Q: What are the two sequences?

A: The target is an Asp23/Gls24 family envelope stress response protein from Eubacteriales, possibly just one domain of it: MAQKNQYNAYTIYDDHTTGTVQIADEVAATIVALAATEVEGVASLGGNITHEKAARAGARALAKGVKAEITEGVISVRLIIIMKYGYNIPETTIKVQEKVKSALETMIGLEVAEVNVSVADVALDNDK

The starting design is a 63-residue minibinder: SNPEEEFAAKVERYSEIARVFLGDLLEVLGNEEASEQIVRNFFIFHFGEDGERVYREFMRALQ

Predicted structure:
Amino acid sequence: MAQKNQYNAYTIYDDHTTGTVQIADEVAATIVALAATEVEGVASLGGNITHEKAARAGARALAKGVKAEITEGVISVRLIIIMKYGYNIPETTIKVQEKVKSALETMIGLEVAEVNVSVADVALDNDK
Amino acid sequence: SNPEEEFAAKVERYSEIARVFLGDLLEVLGNEEASEQIVRNFFIFHFGEDGERVYREFMRALQ
């Protein structure tokens, strides 16, 4: 017997959030990925997410480099980045934090509780 | 040396991203105004003062 009444308009936080909040988690992760990979010195996110891939990556791929948790309009972000060779890590990670915070505030109006950036690796650039 | 070509390339790149993004927002949110607002903010974020204009041209081209 098939059930036909699959209209899902409900509100629960990130493990049972409404479609809007659940979409906001994936939307927020996409925004984070786009913003972080625009920063000079960031080669990619964990999971090989480059700037060109970010919007079409989907939630599963993004989860390898971005964890975004939204509760009552406040977002906490954890990022894994791969650095380009030759960039100052503390300076770059601060720029990532600032860019990501600005993007979330500007684009979807979330208050940002934290942006935690982990540097997993440094990519080699064969071009001197 | 050719800022007009660089700007046009940026518009094309972000418009491709925005088409995917807007489609996903419309399907999941079911709210055209909210979806378009987020995409408008996307263009403002990436283009600053040019963002509103680029957004309007993007929306016009979708027709």
């Amino acid at each position: 017997m098939a059930q036909k009444n699959q209209y899902n308009a409900y509100t629960i936080y990130d493990d049972h959030t409404t479609g809007t909040v659940q979409i906001a988690d994936e939307v927020a992760a996409t925004i984070v990925a786009l913003a972080a990979t625009e920063v000079e010195g960031v080669a990619s996110l964990g999971g090989n997410i480059t700037h060109e891939k970010a919007a079409r990556a989907g939630a599963r791929a993004l989860a390898k480099g971005v964890k975004a948790e939204i509760t009552e309009g406040v977002i906490s972000v954890r990022l894994i980045i791969i650095m380009k060779y030759g960039y100052n890590i503390p300076e770059t990670t601060i720029k990532v934090q600032e860019k990501v915070k600005s993007a979330l505030e500007t684009m979807i109006g979330l208050e940002v509780a934290e942006v935690n950036v982990s540097v997993a690796d440094v990519a080699l650039d064969n071009d001197k | 040396s050719n800022p007009e070509e660089e700007f046009a390339a940026k518009v094309e790149r972000y418009s491709e991203i925005a088409r995917v993004f807007l489609g996903d927002l419309l399907e999941v949110l079911g709210n055209e105004e909210a979806s378009e607002q987020i995409v408008r903010n996307f263009f403002i974020f990436h283009f600053g003062e040019d963002g509103e204009r680029v957004y309007r041209e993007f929306m016009r081209a979708l027709q």

Q: What is the site like?

A: The target's helices present hydrophobic Val27, Ile31, Leu34, Met107 and Ile108, along with charged Glu26, Glu38 and Glu52. Its loops add Val21, Ile23, Ala55 and Arg56. The binder meets this surface with two helices.

All structures and outcomes here are computed predictions, not measurements. Each design is made from, and compared with, the best so far, called the template.

Q: What would you expect from changing the binder's Ile17 to Trp?

A: Expect much weaker binding. Ile17, in the first helix, rests against the target's Leu34 and Ala55. With Trp, the binder has no reliable placement, which suggests the large ring does not fit there.

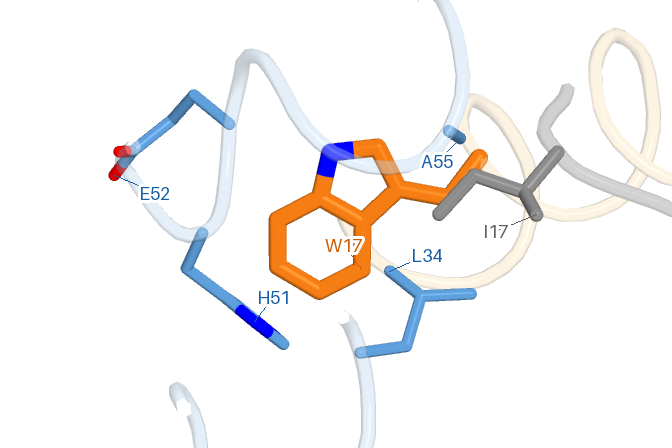
Ile17 to Trp near the target's Leu34 and Ala55, with the old side chain gray, the new one orange and target residues blue. Here and below, any dashes link polar atoms that lie close in one sampled model; only those that persist from model to model count as bonds in the text.

Q: Is the binder's Phe21 to Arg bad news for binding?

A: Yes, predicted binding suffers badly. Phe21, a turn further along, lies against the target's Val27, Ile31 and Met107. The Arg design finds no dependable fit, probably because a charge is costly among those nonpolar groups.

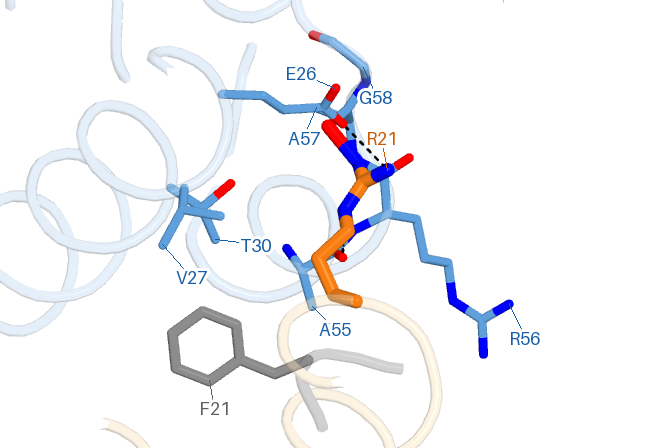
Phe21 to Arg, with the target's Glu26, Val27, Thr30 and Ala55.

Q: Does Phe21 to Leu gain affinity?

A: No, it reduces predicted affinity, and the binder's position becomes uncertain. Leu is hydrophobic too, but may cover too little of that patch to anchor this template.

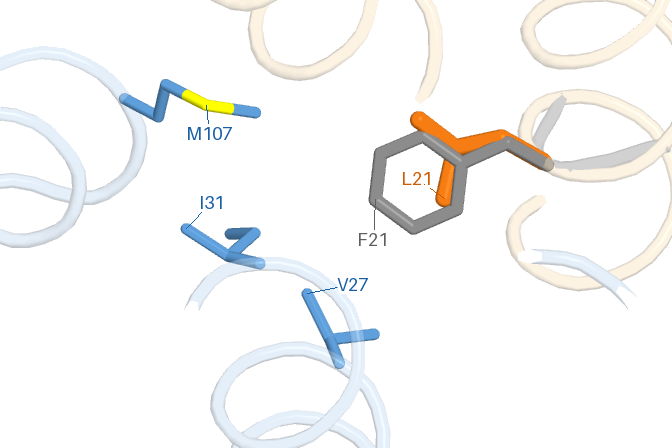
Phe21 to Leu laid onto the earlier pose, with the target's Val27, Ile31 and Met107.

Q: What should happen with the binder's Val28 to Lys?

A: Expect stronger binding. Val28, in the first helix, touches the target's Ile23. The binder shifts, and Lys lies along the target's Glu26 and Val27, forming a salt bridge with Glu26. Its long carbon chain and charged tip seem to suit that mixed surface. This becomes the template.

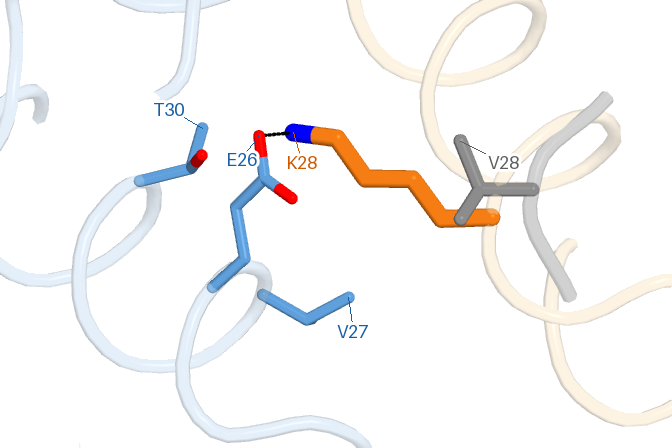
Val28 to Lys, with the old binder laid onto the new pose, near the target's Glu26 and Val27.

Q: Does the binder's Asn41 to Ser hurt?

A: Yes, predicted binding falls sharply. Asn41, in the second helix, touches the target's Met107 and hydrogen-bonds to its backbone. With Ser, the complex cannot be modelled with confidence. The shorter side chain may not reach that backbone.

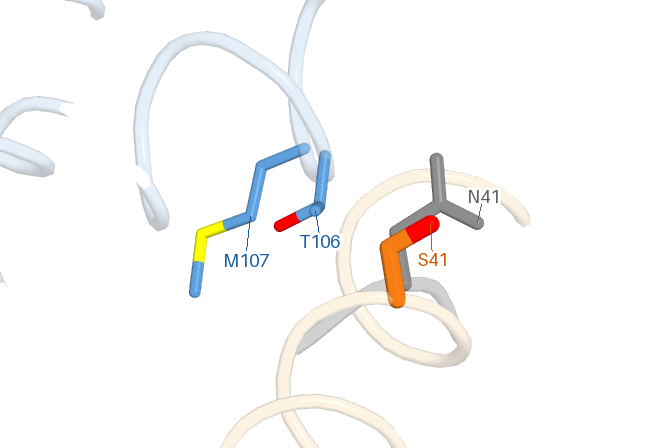
Asn41 to Ser beside the target's Thr106 and Met107.

Q: Is the binder's Ile38 to Glu a gain in affinity?

A: No, predicted affinity drops steeply. Ile38, also in the second helix, makes a hydrophobic contact with the target's Ile108. Glu leaves no trustworthy arrangement, plausibly because a carboxylate is a poor partner for that side chain.

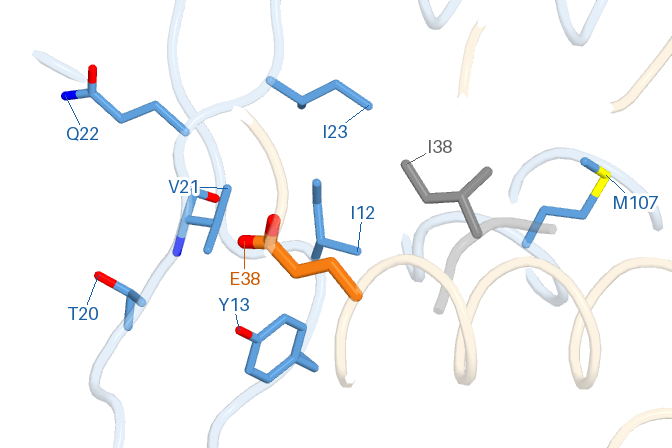
Ile38 to Glu laid onto the earlier pose, with the target's Ile12, Ile23 and Met107.

Q: What would you expect from Ile38 to Asn?

A: Expect much weaker binding, again without a reliable placement. Asn is neutral, so charge alone cannot explain both results. Losing the hydrophobic fit against the target's Ile108 is a likelier common cause.

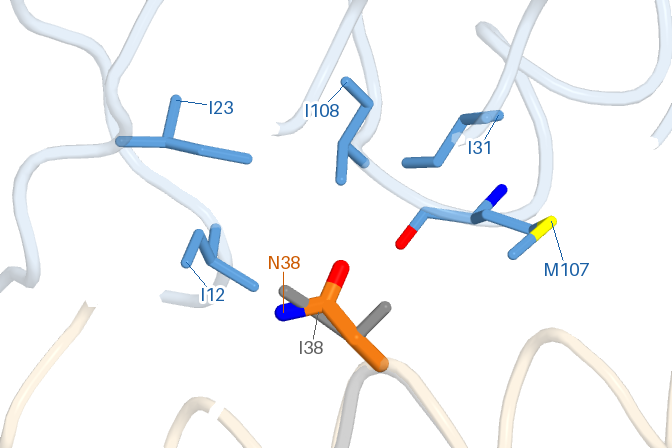
Ile38 to Asn laid onto the earlier pose, with the target's Ile31, Met107 and Ile108.

Q: Is the binder's Lys28 to His bad news?

A: Yes, predicted binding suffers. His still touches the target's Glu26, but a hydrogen bond replaces the salt bridge and the contact with the target's Val27 disappears. Shorter and mostly uncharged, His apparently cannot do both of Lys's jobs.

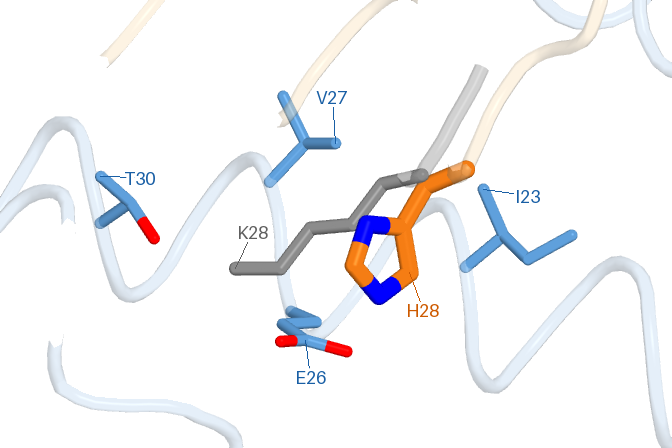
Lys28 to His near the target's Glu26 and Val27.

Q: Does the binder's Asp24 to Phe raise affinity?

A: Yes, predicted affinity improves. Asp24, in the first helix, only grazes the target's Thr30 and Ala55, whereas Phe settles against its Glu26, Val27 and Thr30. The ring probably buries more surface, and removing an acid near Glu26 may also help. This is the new template, with Lys28 retained.

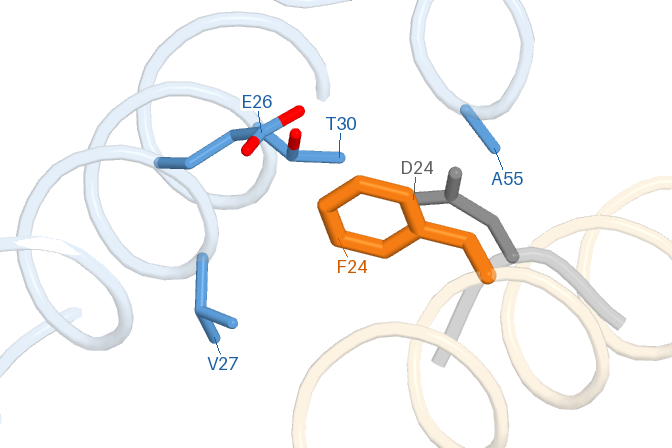
Asp24 to Phe, with the target's Glu26, Val27, Thr30 and Ala55.

Q: What should the binder's Phe21 to Ile do?

A: Expect much weaker binding. In this template, Phe21 reaches the target's Thr30, Ile31, Leu34, Ala55 and Met107. With Ile, the binding mode is unresolved. Its branch next to the backbone may fit the space poorly, and it favors a helix less than Leu does.

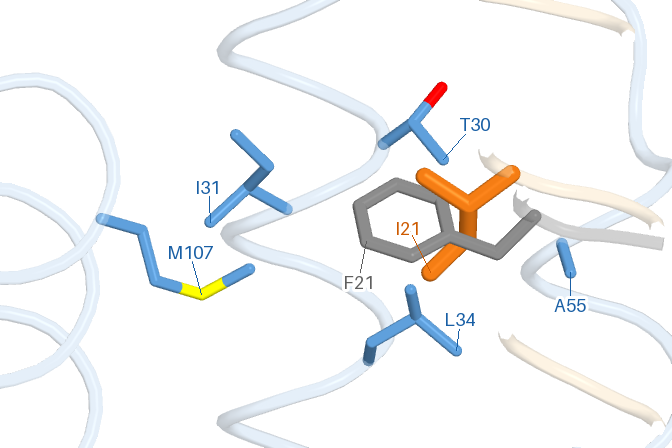
Phe21 to Ile among the target's Thr30, Ile31, Leu34, Ala55 and Met107.

Q: Does the binder's Val20 to Asp harm binding?

A: No, the prediction is about neutral. Val20, in the first helix, touches the target's Ala55 and Arg56. Asp instead meets the target's Gly58 and hydrogen-bonds to the backbone of Ala59.

Elsewhere, the binder's Ile17 and Ile38 pick up the target's Ala55 and Ile12, respectively. But the binder's Arg13 loses its salt bridge to the target's Glu52, and Phe21 loses the target's Leu34 and Ala55. These shifts appear to cancel, and Val20 stays.

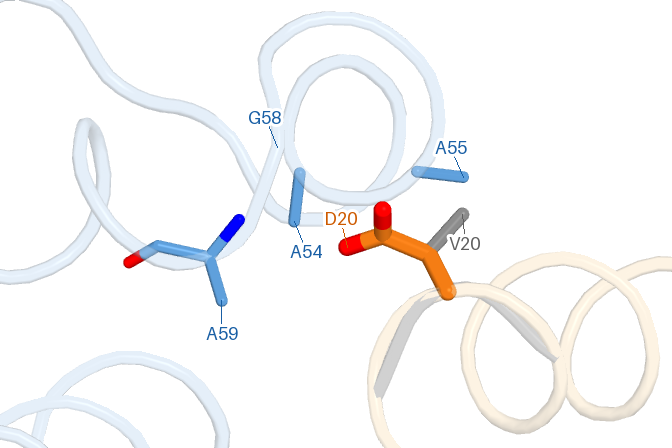
Val20 to Asp, with the old binder laid onto the new pose, near the target's Ala55, Gly58 and Ala59.

Q: Is Val20 to Glu a gain in affinity?

A: No, predicted affinity is about unchanged. Glu trades Val's packing for a salt bridge with the target's Arg56. Such a pair on a loop may only repay the cost of shedding water, so the template stands.

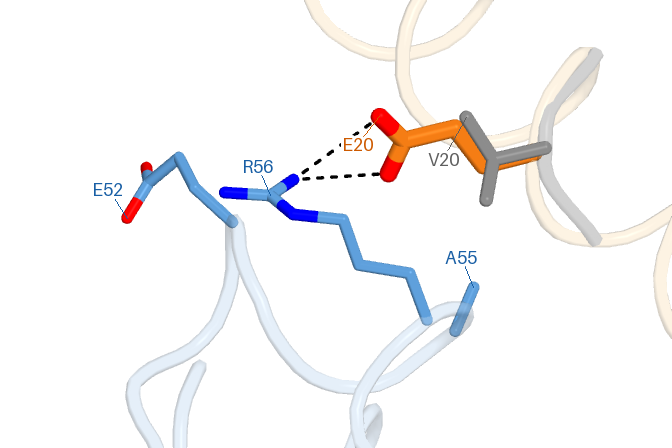
Val20 to Glu near the target's Ala55 and Arg56.

Q: What would you expect from the binder's His46 to Glu?

A: Expect much stronger binding. His46, in the second helix, touches and hydrogen-bonds to the target's Glu38. Glu gives up that bond and puts a negative charge close to another, which would ordinarily be unfavorable. The contacts do not explain the gain. Glu46 joins Phe24 and Lys28 in the template.

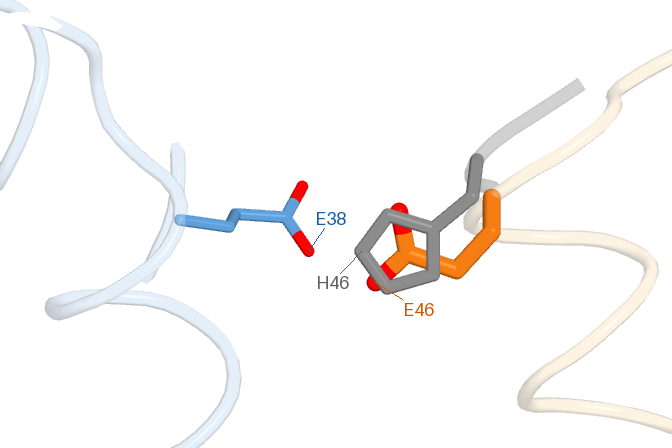
His46 to Glu beside the target's Glu38.

Q: On this template, is the binder's Phe21 to Leu bad news?

A: No, predicted binding is about the same. Leu keeps the target's Leu34 but loses Thr30, Ile31, Ala55 and Met107. The same change weakened the starting design's predicted binding, so the changes adopted since may make the binder less dependent on this ring. Phe21 stays.

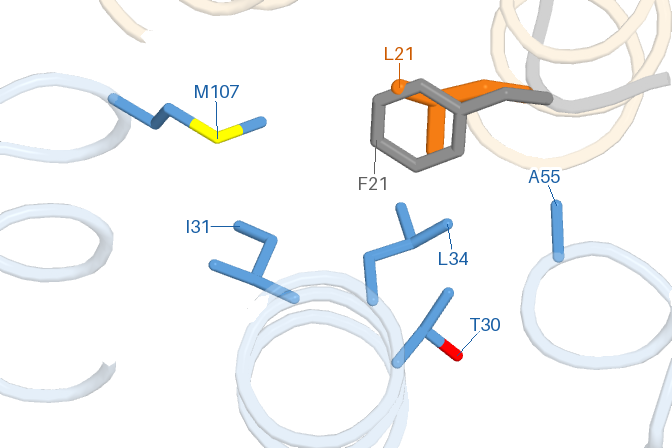
Phe21 to Leu, with the target's Thr30, Ile31, Leu34, Ala55 and Met107.

Q: Does the binder's Asn41 to Val gain affinity?

A: No, it greatly reduces predicted affinity. Val touches the target's Thr106 and Met107, but its side chain cannot hydrogen-bond to the Met107 backbone. Together with the Ser result, this suggests that Asn's precisely placed amide matters more than contact alone.

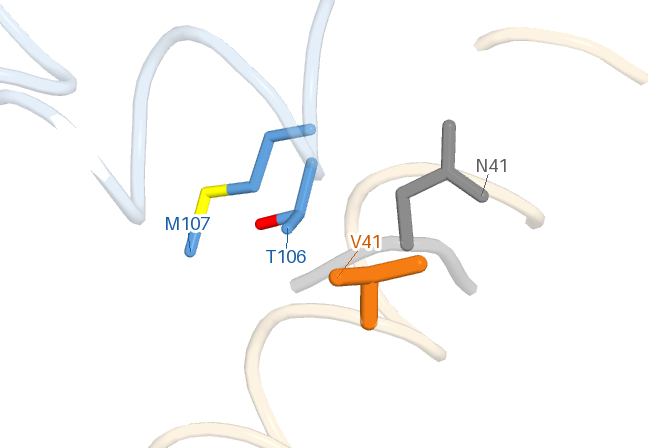
Asn41 to Val beside the target's Thr106 and Met107.

Q: What should the binder's Ile38 to Pro do?

A: Expect much weaker binding, with no convincing fit to the target. Like Glu and Asn, Pro probably cannot reproduce Ile's contact with the target's Ile108. It also lacks a backbone NH and may distort the second helix.

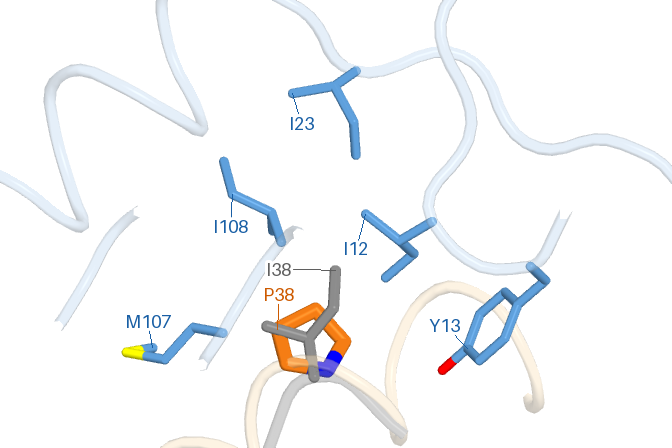
Ile38 to Pro laid onto the earlier pose, with the target's Ile23, Met107 and Ile108.

Q: Does the binder's Ala34 to Leu hurt?

A: No, predicted binding holds roughly level. Ala34, in the second helix, touches the target's Val21. Leu makes no consistent contact with the target, although the binder's Leu29 now meets the target's Val27. The extra bulk seems to add nothing overall, so Ala34 stays.

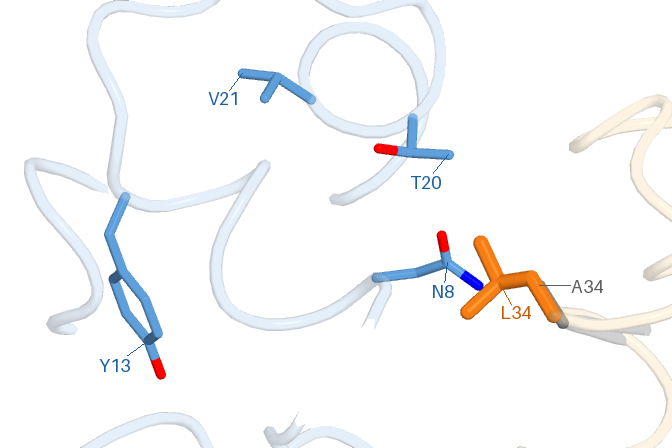
Ala34 to Leu near the target's Tyr13, Thr20 and Val21.

Q: Which design is best overall?

A: The one combining Val28 to Lys, Asp24 to Phe and His46 to Glu. It is predicted to bind far better than the start, with a confidently modelled interface.

Its sequence is: SNPEEEFAAKVERYSEIARVFLGFLLEKLGNEEASEQIVRNFFIFEFGEDGERVYREFMRALQ

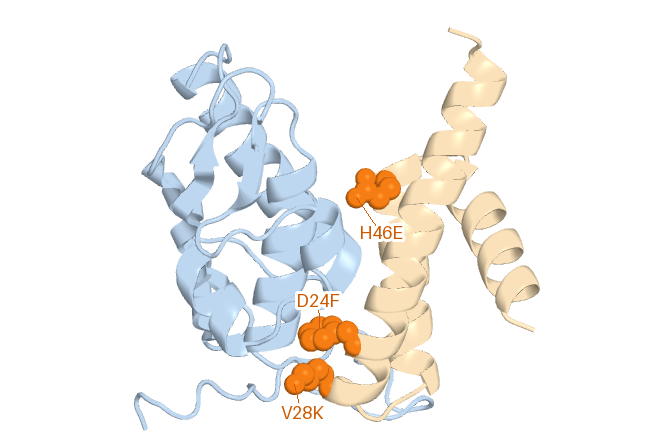
The whole final complex, with the target pale blue, the binder pale orange and side chains that differ from the start as orange spheres.

Q: What does this target want from a binder?

A: The predictions favor a hydrophobic core with well-placed polar contacts. On the binder's first helix, Phe21 covers the target's Ile31, Leu34 and Met107, with Leu tolerated only in the improved template. An aromatic ring at position 24 and a long, positive side chain at 28 suit the target's Glu26 and Val27.

On the second helix, they favor Ile38 against the target's Ile108 and Asn41 bonded to the backbone of its Met107. The binder's Phe42 and Phe45 also meet Met107, though neither is varied here. Glu is strongly preferred to His at binder position 46, for reasons the contacts leave open.

In the binder, the predictions argue against Trp at 17, Arg or Ile at 21, His at 28, polar residues or Pro at 38, and Ser or Val at 41. Acids at 20 and Leu at 34 are tolerated but bring no predicted gain.